Side chains at the interface of a diphosphokinase minibinder

A tryptophan sits on a loop of our target, with arginines on either side of it along the chain. The protein is 2-amino-4-hydroxy-6-hydroxymethyldihydropteridine diphosphokinase from Latilactobacillus, and its partner is a three-helix minibinder of 63 residues. Every structure and binding effect we discuss is computed, not measured.

Here is the target: MSLNNQVYISYGSNMGDLKANINQALALLTADPKIQIERQSAFYQTAPVGPVEQADFINGALKISTDYTPDQLLVVLHQIEHACRRERTIHWGPRTLDLDIIFFNELVLQSATLVIPHPEAFKRLFVLVPILEICGADFYQKTAIETQIAILKQDQTQTIKRLEEVNDDRTSKPAN

And here is the starting binder: MDMDRMFRDLFELLGRFEASEDPEEFIERYEREVDRIEDPAERDHHEDLLYLIQREYRDYLLR

Predicted complex (target, then binder):
Amino acid sequence: MSLNNQVYISYGSNMGDLKANINQALALLTADPKIQIERQSAFYQTAPVGPVEQADFINGALKISTDYTPDQLLVVLHQIEHACRRERTIHWGPRTLDLDIIFFNELVLQSATLVIPHPEAFKRLFVLVPILEICGADFYQKTAIETQIAILKQDQTQTIKRLEEVNDDRTSKPAN
Amino acid sequence: MDMDRMFRDLFELLGRFEASEDPEEFIERYEREVDRIEDPAERDHHEDLLYLIQREYRDYLLR
Repeated sequence: MSLNNQVYISYGSNMGDLKANINQALALLTADPKIQIERQSAFYQTAPVGPVEQADFINGALKISTDYTPDQLLVVLHQIEHACRRERTIHWGPRTLDLDIIFFNELVLQSATLVIPHPEAFKRLFVLVPILEICGADFYQKTAIETQIAILKQDQTQTIKRLEEVNDDRTSKPAN
Repeated sequence: MDMDRMFRDLFELLGRFEASEDPEEFIERYEREVDRIEDPAERDHHEDLLYLIQREYRDYLLR
């Protein structure tokens, strides 16, 4: 039973326990039989974009396969975002977790609820850098992403740092 | 999950939200209505709708 759609999702969190929020979302995605996580990027620490002062984000990307349509996947992702909130704290508060559809196959879609590719994708290092890490050599947008990252790295307002896996290297440790 | 119902209710709610004179008051009233729902499944459904409207108002494209 193969899942037919290849999707890139960007995630971000800047409130609460950032890694725990992201890991809870990953567990919920993995629990859905219509979703398979194929790749996950490293975590990246990123400065918030724009003039409003906020805490730094943890961002990253997922490559998934799924049988959901774009609209179905959007609803699923929003339900996961909602479930990761512990409570309704304030009406317009910071984001505990955002999950955004960036690429869905090679689809171009514009509707009231969804724009694919995501209209901000090629403007943000925090989207492009994690996707480049996981997309693979034959991804149809790979060269465009590489070109755009080189341009965006000249923008001093976009800082991005890959977080090291200091306490979790079980995959790299030699067996005794 | 009833996806057809979710989309029907979402588009109806968005239409009312866009027609409102005061978007923040609209959302606050809707939040109080959701808080009064006793059936947990119905409350979860409307909590999801509330979340979607709040996200739309905050301009999801500028995350």

We compare each variant with the working design, meaning the best so far.

We begin with leucine 52 to phenylalanine, in the binder's third helix. The starting design cannot be placed reliably on the target, so the leucine's contacts are unknown. This variant ranks better and becomes the working design. Phe52 rests against the target's Leu74, Val75 and His78, where its broad ring probably covers the helix surface better than leucine can.

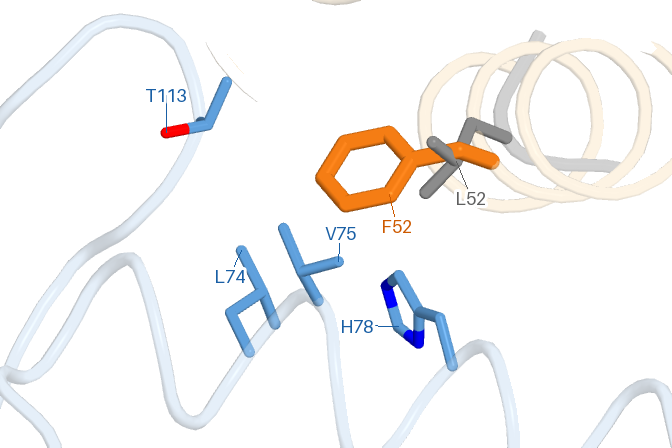
Leucine 52 to phenylalanine, with the old side chain gray, the new one orange, and target residues Leu74, Val75, His78 and Thr113 blue. The close-ups each come from a single predicted structure, whose polar contacts are dashed; only those that persist from model to model count as bonds in the text.

Nearby, we take glutamine 54 to arginine. The glutamine only grazes the target's His91 and Trp92. The variant scores far below the working design and is dropped. No reliable binding arrangement remains, perhaps because the added positive charge faces an arginine-rich target loop.

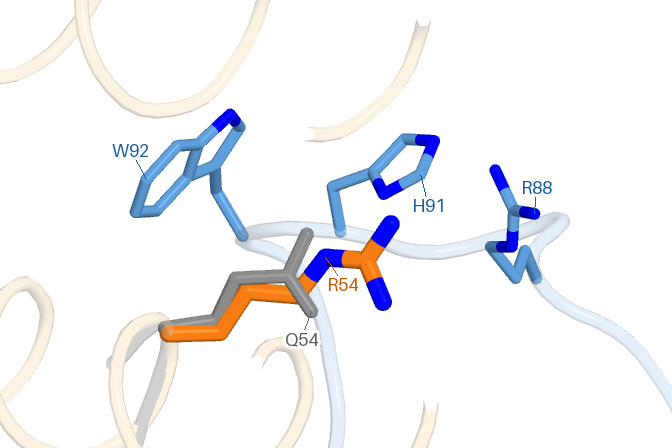
Glutamine 54 to arginine, overlaid on the earlier design's pose beside target residues Arg88, His91 and Trp92.

Now consider glutamate 18 to arginine in the first helix, with leucine 62 to glutamate in the third. Glu18 brushes the target's Ala112, while Leu62 has no lasting partner. Predicted affinity increases, and we keep both mutations. Arg18 hydrogen-bonds to the Ala112 backbone, Glu62 forms a salt bridge with target Arg95, and binder Gln54 gains a hydrogen bond to target Arg85. Either mutation, or both, could be responsible.

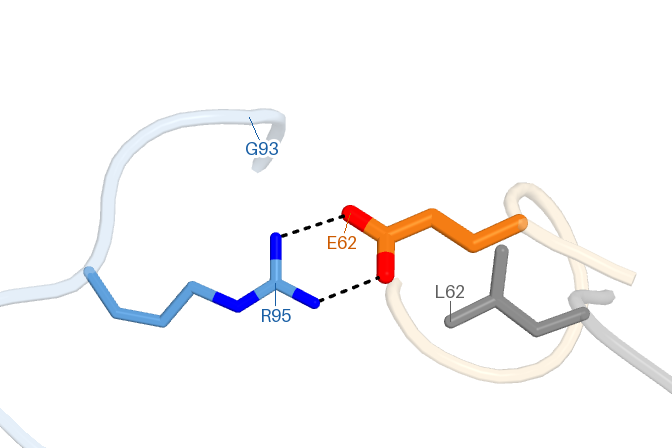
Leucine 62 to glutamate, with target residues Gly93 and Arg95.

Next come phenylalanine 11 to glutamate in the first helix and aspartate 35 to glutamate in the second. Phe11 lies against target Thr113, and Asp35 pairs with target Arg88. The variant ranks worse, so we keep neither. Neither glutamate holds a contact, and binder Glu47 also loses its salt bridge to Arg88. The cost may lie in lost packing, disturbed charge pairing, or both.

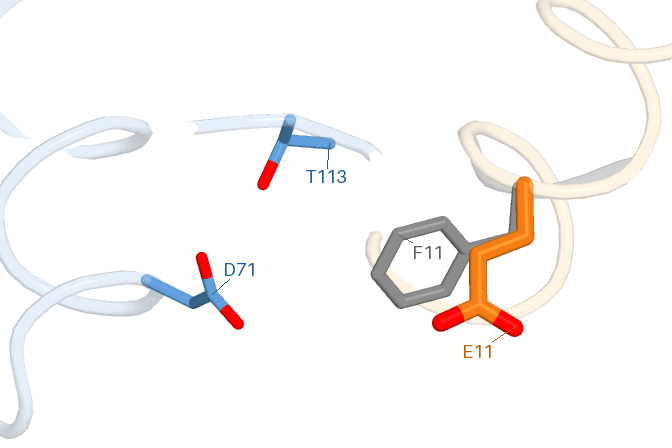
Phenylalanine 11 to glutamate, with target residues Asp71 and Thr113.

What about arginine 58 to valine, in the third helix? The arginine lies along the target's His91, Trp92 and similarly charged Arg95, and forms a salt bridge with Asp98. The mutation is predicted to weaken binding, so arginine stays. Valine touches only Arg95, and binder Phe52 loses contact with target Val75. Arginine's reach and salt bridge apparently outweigh any repulsion.

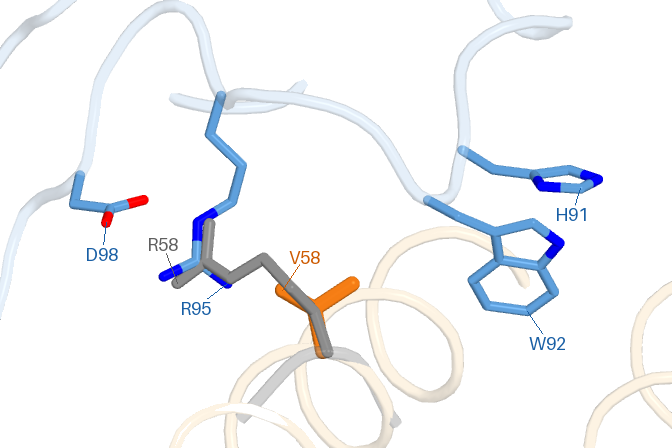
Arginine 58 to valine, with target residues His91, Trp92, Arg95 and Asp98.

Earlier in that helix, we change aspartate 48 to leucine. The aspartate rests on target Gln79 and hydrogen-bonds to both it and His82. This variant scores far above the working design and replaces it. Leu48 packs against target His78 and Gln79, while binder Phe11 gains contact with target Ala112. Burying a charge means stripping away water, and the aspartate's hydrogen bonds probably do not repay that cost.

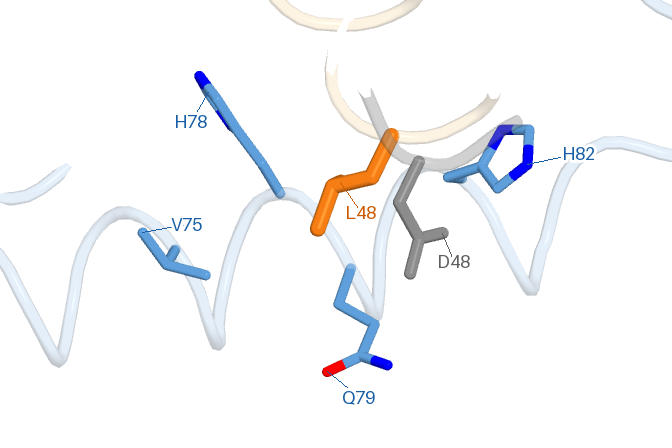
Aspartate 48 to leucine, with target residues Val75, His78, Gln79 and His82.

In the first helix, we try methionine 3 to arginine. The methionine covers the target's Gln72 and Val75. Predicted affinity decreases sharply, and we retain methionine. Arg3 instead hydrogen-bonds to target Tyr68 and touches Val76, while binder Met1 also leaves Val75. Uncovering that nonpolar side chain is the likely penalty.

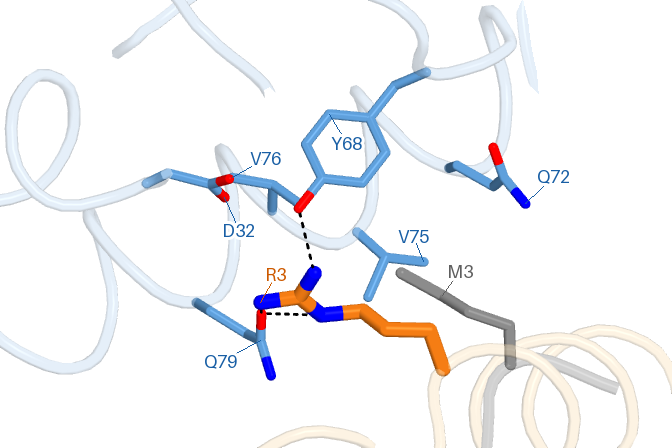
Methionine 3 to arginine, with target residues including Tyr68, Gln72, Val75 and Val76.

Another variant combines glutamate 47 to tryptophan with leucine 48 to histidine, both in the third helix. Glu47 pairs with target Arg88, and Leu48 contacts target His78 and Gln79. It ranks far worse and is set aside. Trp47 leans on Arg88 without a salt bridge, and His48 keeps only Gln79. Packing also disappears between binder Leu50 and Arg88, and between binder Arg55 and target Asp98. Both mutations plausibly contribute.

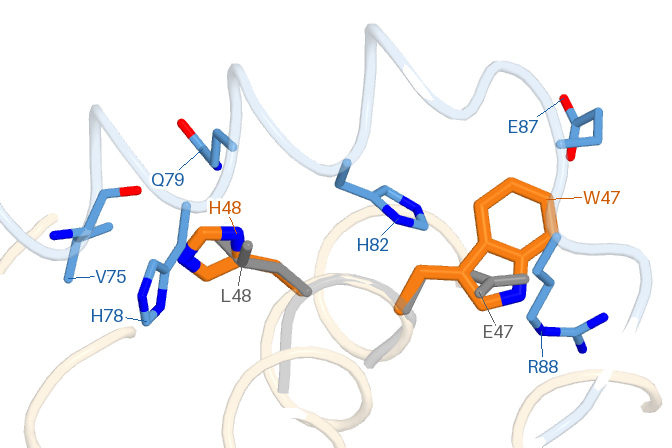
Leucine 48 to histidine and glutamate 47 to tryptophan, with target residues including His78, Gln79 and Arg88.

Now take glutamate 28 to aspartate in the second helix, with arginine 55 to lysine in the third. Glu28 has no regular partner. Arg55 packs against target His78 and Asp98 and forms salt bridges with Glu81, Asp98 and Asp100. The pair is predicted to impair binding, and we drop it. Asp28 skims target Ile90. Lys55 keeps the salt bridges but loses the Asp98 packing, and binder Phe11 leaves target Ala112. Arginine's flat end may matter beyond its charge, though this pair cannot establish that.

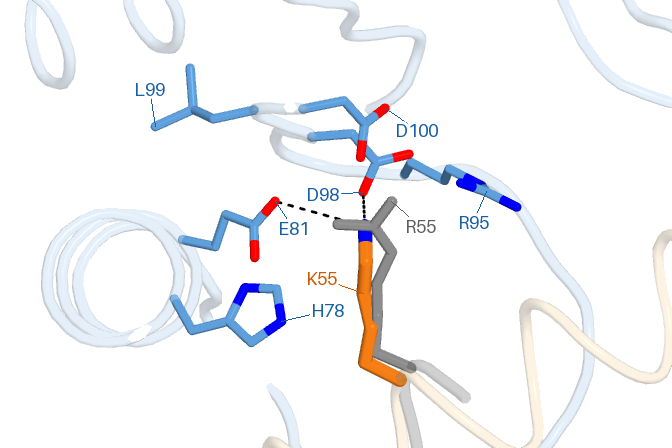
Arginine 55 to lysine, with target residues including His78, Glu81, Asp98 and Asp100.

Back in the first helix, phenylalanine 11 to tryptophan accompanies leucine 14 to serine. Phe11 covers target Ala112 and Thr113, and Leu14 just reaches Thr113. The result scores far below the working design, which stands. Trp11 contacts only Ala112, and Ser14 has no stable partner. The binder's Phe7, Leu48 and Leu61 lose target Val75, His78 and Trp92, respectively. Binder Arg18 gains packing on Ala112, as does Leu48 on target His82, suggesting a broad shift in fit.

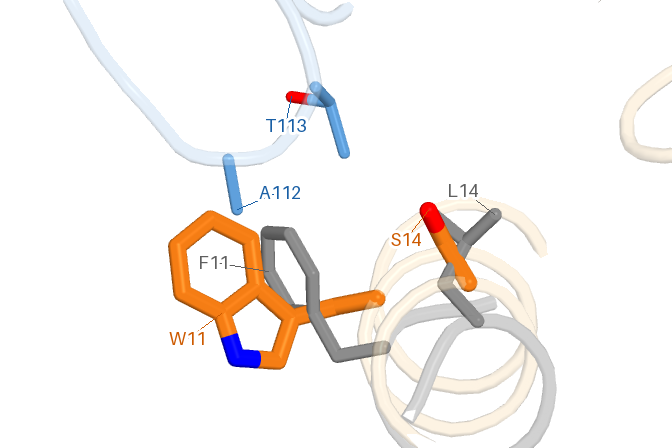
Phenylalanine 11 to tryptophan and leucine 14 to serine, with target residues Ala112 and Thr113.

Near the end of the third helix, we change leucine 61 to tyrosine. The leucine sits against target Trp92. The ranking is about the same, so leucine stays. Tyr61 finds no consistent contact, and binder Gln54 loses its hydrogen bond to target Arg85, suggesting that neither interaction is decisive.

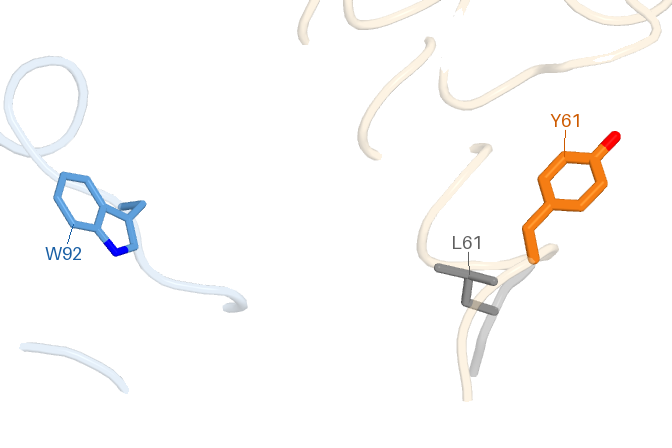
Leucine 61 to tyrosine, with target residue Trp92.

At that same Trp92 contact, we try leucine 61 to arginine. Predicted affinity is essentially unchanged, and the working design stands. Arg61 also lies against Trp92, and the position appears tolerant.

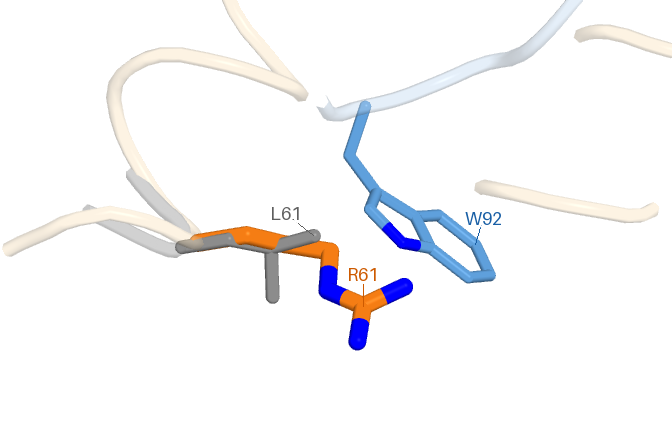
Leucine 61 to arginine, with target residue Trp92.

Staying in this helix, we combine leucine 50 to isoleucine with arginine 58 to lysine. Leu50 rests on target Arg88, while Arg58 contacts target Trp92 and Arg95 and pairs with Asp98. These mutations are predicted to weaken binding greatly, and neither is kept. Ile50 scarcely reaches Arg88. Lys58 stays beside the positive Arg95 but loses Trp92 and Asp98, and binder Leu61 loses Trp92 too. Lysine may retain the repulsion without the compensation, although isoleucine could share the blame.

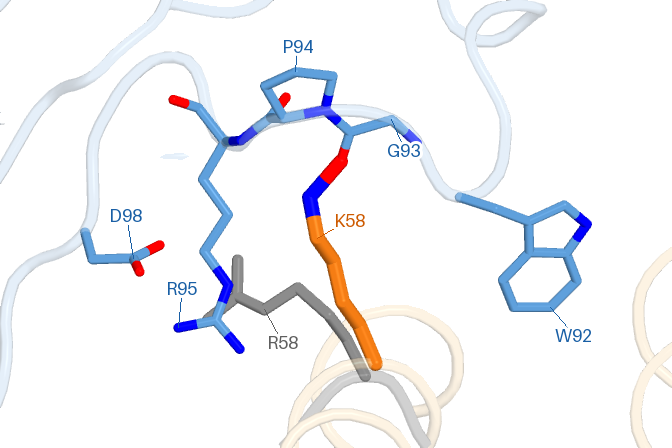
Arginine 58 to lysine, with target residues including Trp92, Arg95 and Asp98.

Consider glutamate 47 to tyrosine together with phenylalanine 52 to leucine. Glu47 bridges to target Arg88, and Phe52 spans target Leu74, Val75 and His78. This variant ranks far worse and is discarded. Tyr47 merely brushes target His82, and Leu52 retains only His78. Other contacts rearrange, with binder Phe7, Leu50 and Tyr51 leaving Val75, Arg88 and His78, respectively. That fits the earlier preference for phenylalanine, but the missing salt bridge may also count.

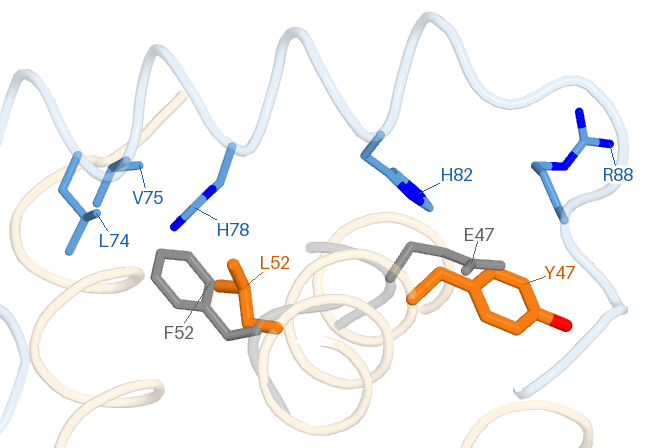
Phenylalanine 52 to leucine and glutamate 47 to tyrosine, with target residues Leu74, Val75, His78, His82 and Arg88.

We turn to phenylalanine 7 to leucine, in the first helix. The ring touches the target's Asp71, Gln72 and Val75. The mutation is predicted to improve binding, and we carry it forward. Leu7 keeps Asp71 and Val75 but gives up Gln72. The contacts alone do not explain the gain.

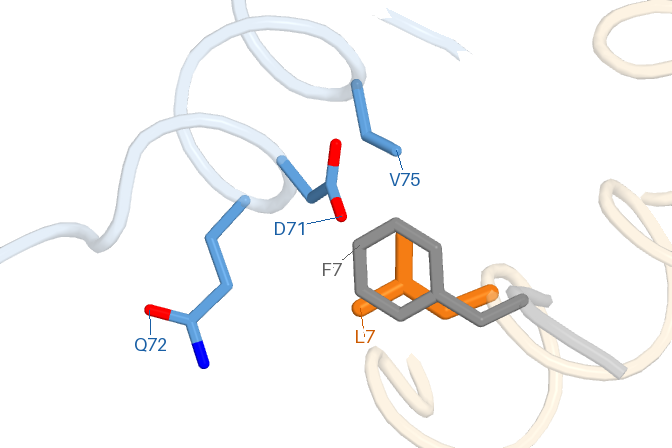
Phenylalanine 7 to leucine, with target residues Asp71, Gln72 and Val75.

Now we pair leucine 14 to methionine with leucine 48 to tyrosine. Leu14 grazes target Thr113, and Leu48 sits on target His78 and Gln79. Predicted affinity decreases steeply, so both leucines stay. Met14 packs against Thr113, and Tyr48 adds target Val75 to the existing contacts, but binder Leu7 loses Val75. The bulky tyrosine may displace Leu7, though we cannot separate its effect from methionine's.

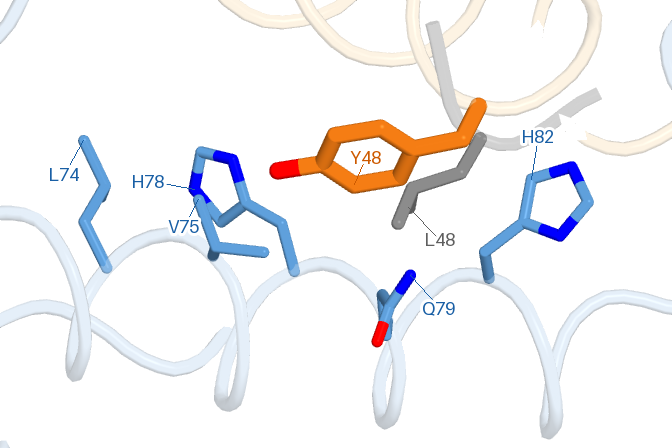
Leucine 48 to tyrosine, with target residues including Val75, His78 and Gln79.

The best design overall carries phenylalanine 7 to leucine, glutamate 18 to arginine, aspartate 48 to leucine, leucine 52 to phenylalanine and leucine 62 to glutamate. It ranks far better than the start, and its interface is predicted with confidence.

Here is its sequence: MDMDRMLRDLFELLGRFRASEDPEEFIERYEREVDRIEDPAERDHHELLLYFIQREYRDYLER

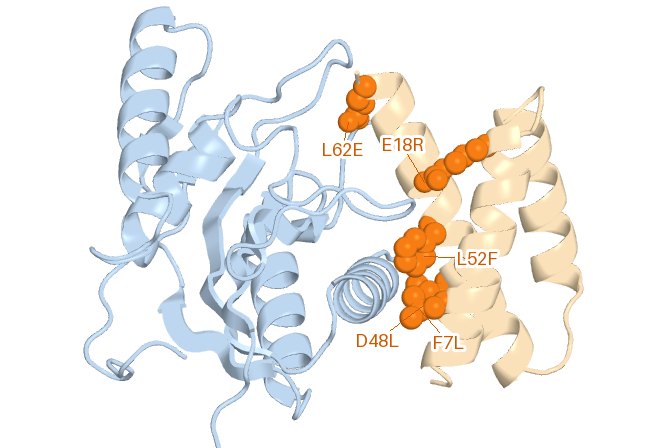
The whole final complex, with the target pale blue, the binder pale orange, and side chains that differ from the start as orange spheres.

So what does this target want? Over its helix around Val75 and His78, the predictions favor nonpolar binder side chains of suitable size: methionine at 3, leucine at 7 and 48, and phenylalanine at 52. Binder Tyr51 lies alongside, while Phe11 and Arg18 meet the target's Ala112 loop.

Elsewhere they favor complementary charges, though much of that evidence comes from paired mutations. Binder Arg55 faces the target's Glu81, Asp98 and Asp100, and binder Arg58 reaches both Asp98 and Trp92. Acidic binder residues at 35 and 47 meet target Arg88, and another at 62 meets Arg95. Position 61 allows some freedom.

The predictions argue against arginine at 3 or 54, aspartate at 48 and valine at 58. More tentatively, they disfavor rings at 47 or 48, replacing Phe11, and treating lysine as a substitute for arginine at 55 or 58.